Substitutions in a nanobody against Imm1

The target was the immunity protein Imm1 from Amycolatopsis mediterranei: MVALDIWYRQAGPDNTHPEGATTTVDTVDELNNFIDEVLDETEGYAVPPMIQVAVSGDYNAPVLDVGLGPEYGFIQCLSADGGWSLGDAKCTGHVTYDYMAHAREIPANAEIPLEQVRVAMEQFLTTGTKPKAISWQQPADA

The starting nanobody, numbered sequentially along its chain: QVQLVESGGGLVQAEGSLRLSCLVSGDSFIGSPVGWYRQAPGKQREFVARIFNSYAIHYADSVRGRFTISKDNSKKTLYLQMGSLQPEDTAVYYCRLDGKKAYWGQGTQVTVSS

Predicted structure:
């Protein structure tokens, strides 16, 4: 029911100006095709990418940070009702995702199966609100 | 902790220009959406502009074409170049960073005289 503005372009070793403007998707097929493109372009990378997602034209809606690994990813909601996705609560430590050639450390217990990331993102596209299809934890304090 | 300090506000005549700065201290600047909001007397705080990176920038319709948002990651500084200012732009301008939570600066006053 909304459109999503997504910034993707993963900086490579010699790319200081990420390719492409914000990609806008407004259908589930477009969203999933975008996710598939990111996964394909980053296949075999040691550090999986992160994208940022906003509701097009709604500047009070949540912004999501979304990790896209081949088996796992994560979601962090960056609004007042924010939080990390909750995966295996027994996992400790941190994992690294790549945002524009900058390391982004996330709690290891925030990683969820990639298919749950897809379901949550589809729900975000549908509602423009924090996805309810996954479990959420509170972010660790800085 | 994250702290935001705005500067560059002041009194300017209509059609004038100002450049606002927001210095971000702490460790969340790169990768965090950062933006400007403003609040005129008796009104709710409203969105002005937000930047994710050089290619992902959003503006309120009321400022599009007149204001330019940018940031310098090495200086951890967010900028707002305001041109063609009108009395309706008079407000306290706030810097916001969306990190582990929403962080706000104290604001800087912009007053545009007719």

All structures and binding outcomes here were computed, and none was tested by experiment.

The first candidate, I30S, was likely a setback relative to the starting design, which served as the baseline. The binder's I30, in CDR1, had rested against the target's H102. With serine there, the complex could not be placed reliably, perhaps because a small polar side chain offered the histidine ring too little nonpolar surface.

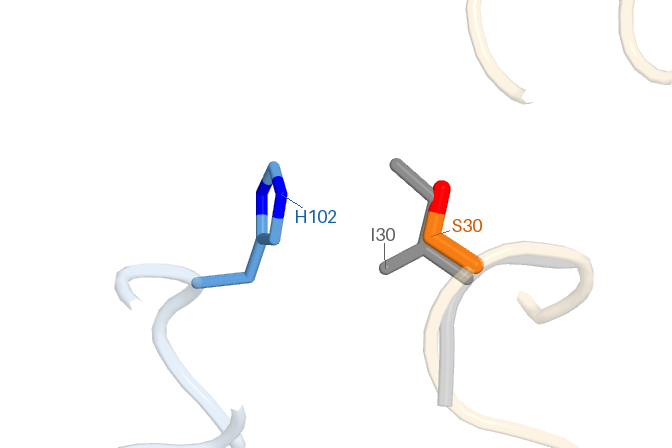
I30S overlaid on the baseline pose near target H102, with the old side chain gray, the new one orange and target residues blue. In every panel, a dashed line is a polar contact in that particular model; a bond that most other predictions lack is treated as absent in the text.

The pair I30V/N53S lowered predicted affinity. It shortened both the CDR1 side chain against target H102 and the CDR2 side chain against target M100. No dependable pose emerged, and the loss could not be assigned to either substitution.

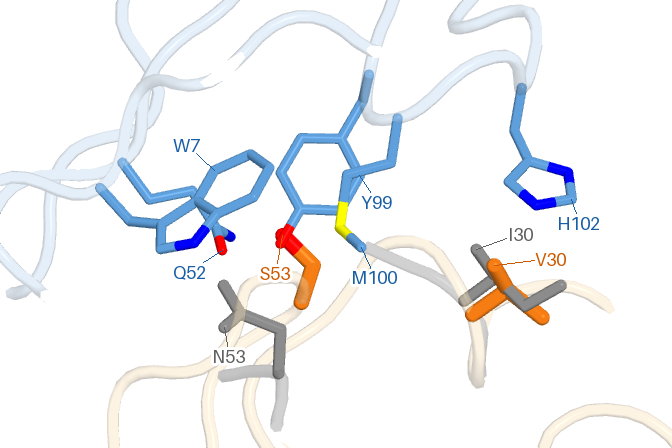
I30V/N53S overlaid on the baseline pose, with target W7, Q52, Y99, M100 and H102.

P33A gave a worse binder in the prediction. This CDR1 proline had lain against L78 on a target strand, and the alanine version had no well-defined binding mode. Proline supplies both a nonpolar ring and a constrained backbone, and either could have mattered.

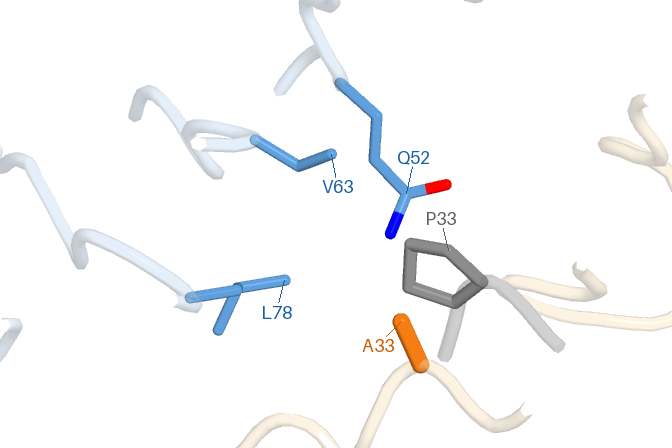
P33A with target Q52, V63 and L78.

The expected effect of G31H/N53W on affinity was detrimental. In the binder, G31 had hydrogen-bonded through its backbone to target Q52, while N53 met target M100. The larger rings may have crowded these sites, but the resulting pose was too uncertain to show whether either did.

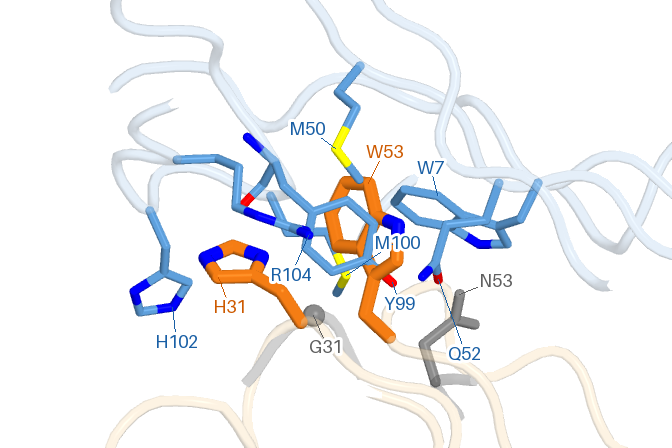
G31H/N53W overlaid on the baseline pose, with target residues including W7, Q52, M100 and H102.

The computed verdict on P33H/K100T was reduced binding. It removed the proline beside target L78, along with a CDR3 lysine that only grazed target Q76 and A140, and left the docking unresolved. Since P33A had also fared worse, losing the proline was a plausible cause, though threonine's share was unknown.

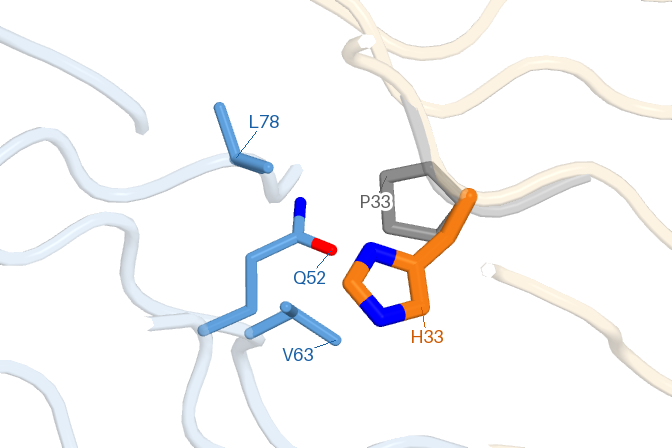
P33H overlaid on the baseline pose, with target Q52, V63 and L78.

Y59M likely made the nanobody a tighter binder, and it became the baseline. The binder's Y59, in CDR2, had no consistent target contact, and methionine merely brushed the target's own Y59. Elsewhere, binder H58 gained a hydrogen bond to target D5, and binder G99 formed a backbone-to-backbone hydrogen bond with target S79. Methionine's own contact explained little, so the benefit may have come from a shift in how the loops sat.

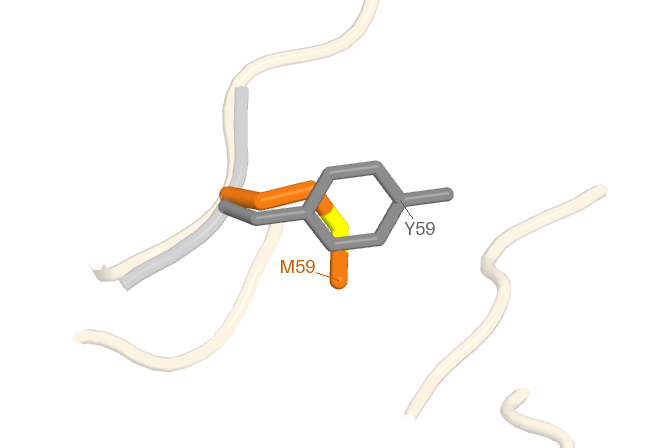
Y59M, with no target residue near enough to be drawn.

G99I, made on this new baseline, was likely a major setback. The CDR3 glycine had provided the backbone bond to target S79, and no trustworthy pose was found with isoleucine. Glycine adopts backbone angles that are difficult for other residues, especially those branched next to the backbone, which may explain the loss.

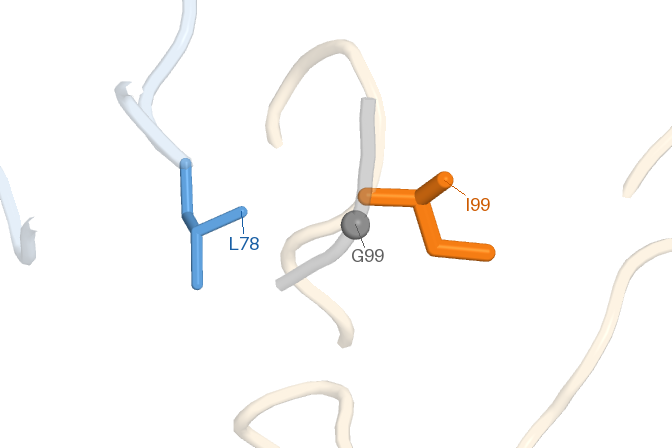
G99I beside target L78.

F52V sharply lowered predicted affinity. The binder's F52, in CDR2, had covered W7 and V63, hydrophobic residues on the target's strands. The valine version could not be docked with any certainty, suggesting that this side chain was too short to fill the site.

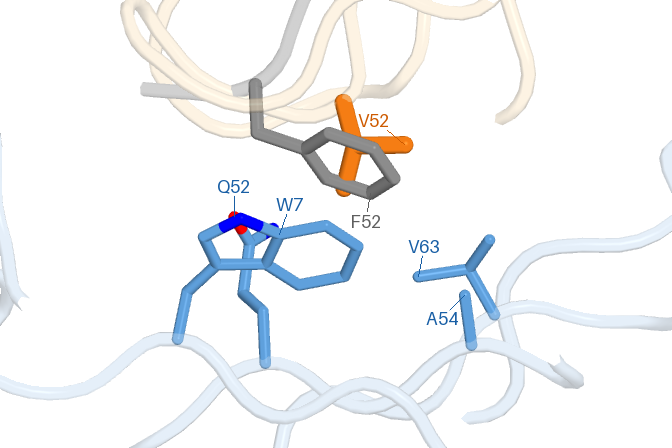
F52V with target W7, Q52, A54 and V63.

G31E/Y55P produced a much worse binder in the model, with no settled pose. Binder G31 had made the backbone bond to target Q52, whereas Y55, in CDR2, had only skimmed target Q10. Glutamate added bulk and charge, and proline removed a backbone NH and restricted the loop. Either could have disturbed the fit.

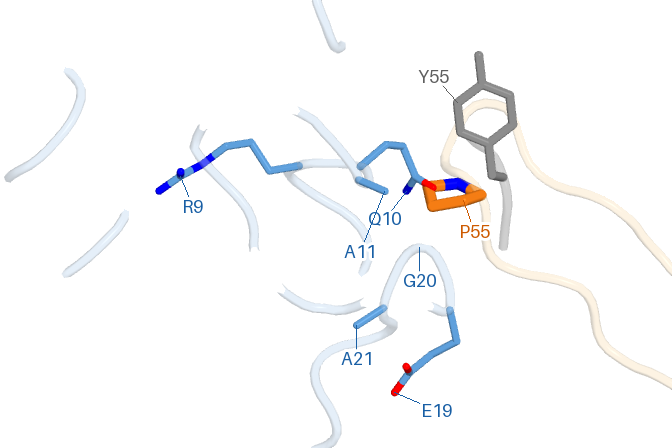
Y55P overlaid on the baseline pose, with target residues including Q10, A11, E19 and G20.

The expected effect of D98Y/K101M was strongly detrimental. Both binder positions lay in CDR3, where D98 sat against target S79 and K101 lightly touched it. The pair exchanged charged side chains for a bulky ring and a nonpolar chain around the bonded glycine. The model gave no reliable arrangement from which to separate their effects.

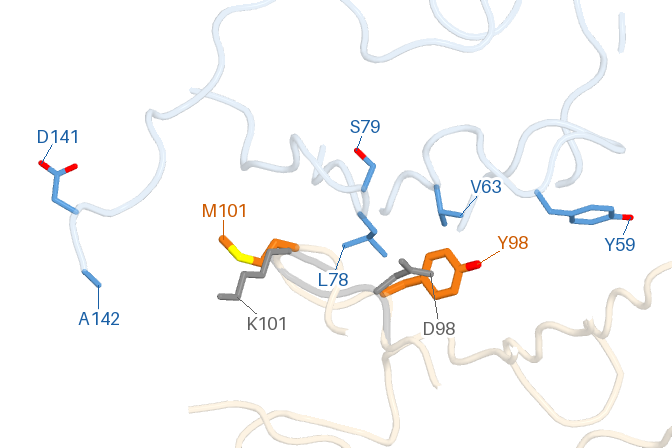
D98Y/K101M with target residues including Y59, V63, L78 and S79.

The computed verdict on G99L was reduced binding, though less severely than with G99I. The backbone bond to target S79 disappeared, and leucine made only glancing contact with target L78. Leucine branches farther from the backbone than isoleucine, which could explain the milder penalty, but neither matched glycine.

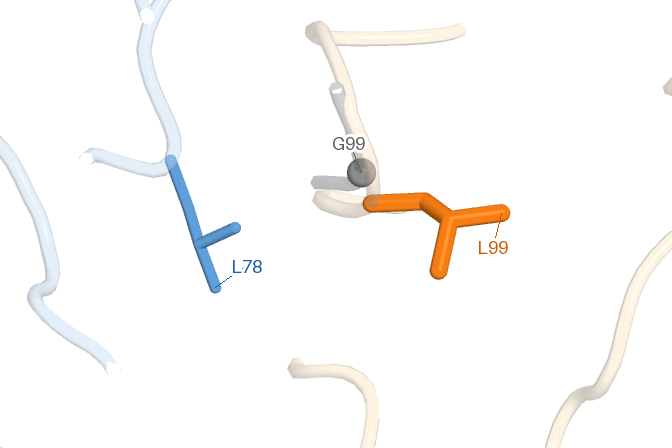
G99L beside target L78.

N53S/R96D likely made the nanobody a far looser binder. Its N53 had been in marginal contact with target Y99 and M100, and its R96, in CDR3, with target S79. The candidate had no credible pose. Reversing the arginine's charge could have been costly against this acidic target, but those faint contacts did not establish a cause.

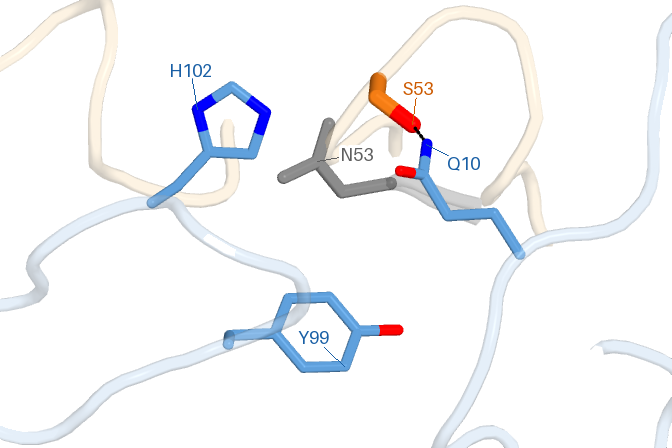
N53S with target Q10, Y99 and H102.

I30S, tried again with Y59M in place, was likely a large setback. Binder I30 had still leaned on target H102, and serine again left the placement uncertain. The repeat supported the inference that this position benefited from a sizeable nonpolar side chain.

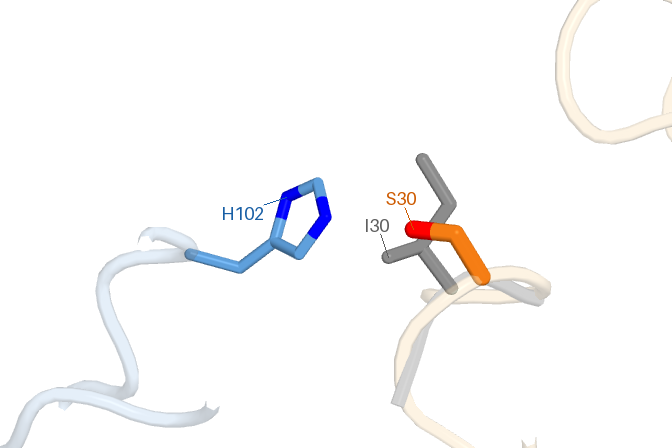
I30S overlaid on the Y59M baseline pose, near target H102.

A102R greatly raised predicted affinity and was carried forward. The CDR3 alanine had sat against target S79. Arginine reached further, lying against the target's loop residues N60 and A80 and hydrogen-bonding to the backbone of N60. Binder R96 also gained hydrogen bonds to target N60 and the backbone of target Y59, while binder Y55 settled against target A11. Long side chains that donate hydrogen bonds appeared to suit these loops, enough to outweigh the loss of the bond between binder G99 and target S79.

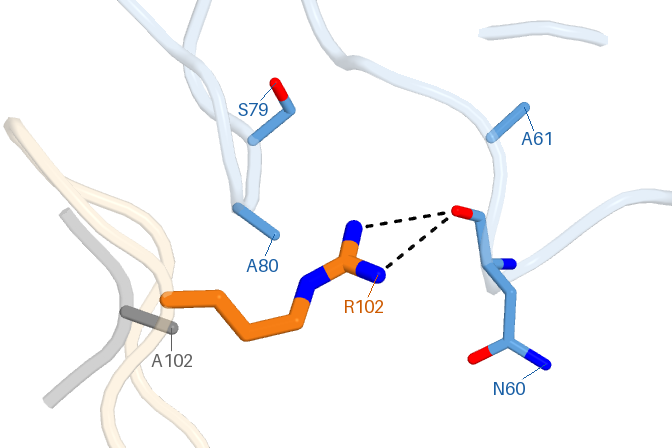
A102R with target N60, A61, S79 and A80.

F52I/K100N gave a much better binder in the prediction and became the baseline. At binder position 52, isoleucine kept the packing on target W7 and V63 but gave up phenylalanine's contact with Q52. At position 100, lysine had only grazed target Q76, S79 and G82. Asparagine hydrogen-bonded to Q76, paired backbone to backbone with G82 and rested on G83, suggesting that a short amide fitted there well.

Elsewhere, binder N53 gained a hydrogen bond to target Q52, binder R50 met target Y59, and binder Y55 moved from target A11 to E19. Neither substitution was tried alone, so neither could take the credit. The result did indicate that position 52 could do without an aromatic ring, with isoleucine perhaps supplying the reach that valine lacked.

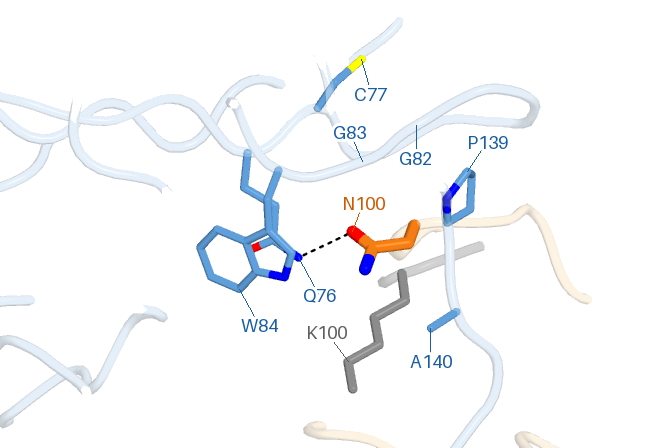
K100N with target residues including Q76, G82, G83 and W84.

The best design overall carried F52I/Y59M/K100N/A102R. It had a confidently modelled interface and was predicted to bind far better than the start: QVQLVESGGGLVQAEGSLRLSCLVSGDSFIGSPVGWYRQAPGKQREFVARIINSYAIHMADSVRGRFTISKDNSKKTLYLQMGSLQPEDTAVYYCRLDGNKRYWGQGTQVTVSS

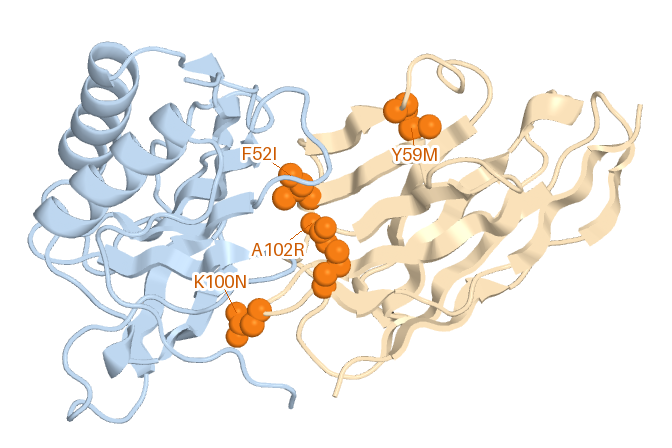
The final complex, with the target pale blue, the binder pale orange and side chains that differ from the start shown as orange spheres.

Taken together, the predictions favored a hydrophobic core on the target's strands, bordered by hydrogen bonds. Target W7 and V63 suited a substantial nonpolar side chain at binder position 52, with A56 also against W7, while binder P33 covered V63 and L78. Target Q52 bonded to binder N53 and the backbone of G31, and binder Y55 made a backbone bond to W7 while lying along E19, G20 and M100. Target Y59 was surrounded by binder F47, R50 and H58, with Y37 bonded to its backbone. Methionine was preferred to tyrosine at binder position 59, apparently for indirect reasons.

In CDR3, the predictions favored arginines at 96 and 102 to bond with the target's Y59–N60 loop, and a short amide at 100 for target Q76 and G82. Binder D98 lay against target L78 and S79, and the backbones of G99 and R102 both bonded to S79 in the final model.

The clearest things to avoid, as predicted from single substitutions, were serine at binder position 30, alanine at 33, valine at 52 and bulky branched residues at 99. The case for keeping I30 rested on those outcomes, since it was not among the final contacts. Substitutions at 31, 53, 55, 96, 98 and 101 fared worse only in pairs, so the evidence for leaving each of them alone was weaker.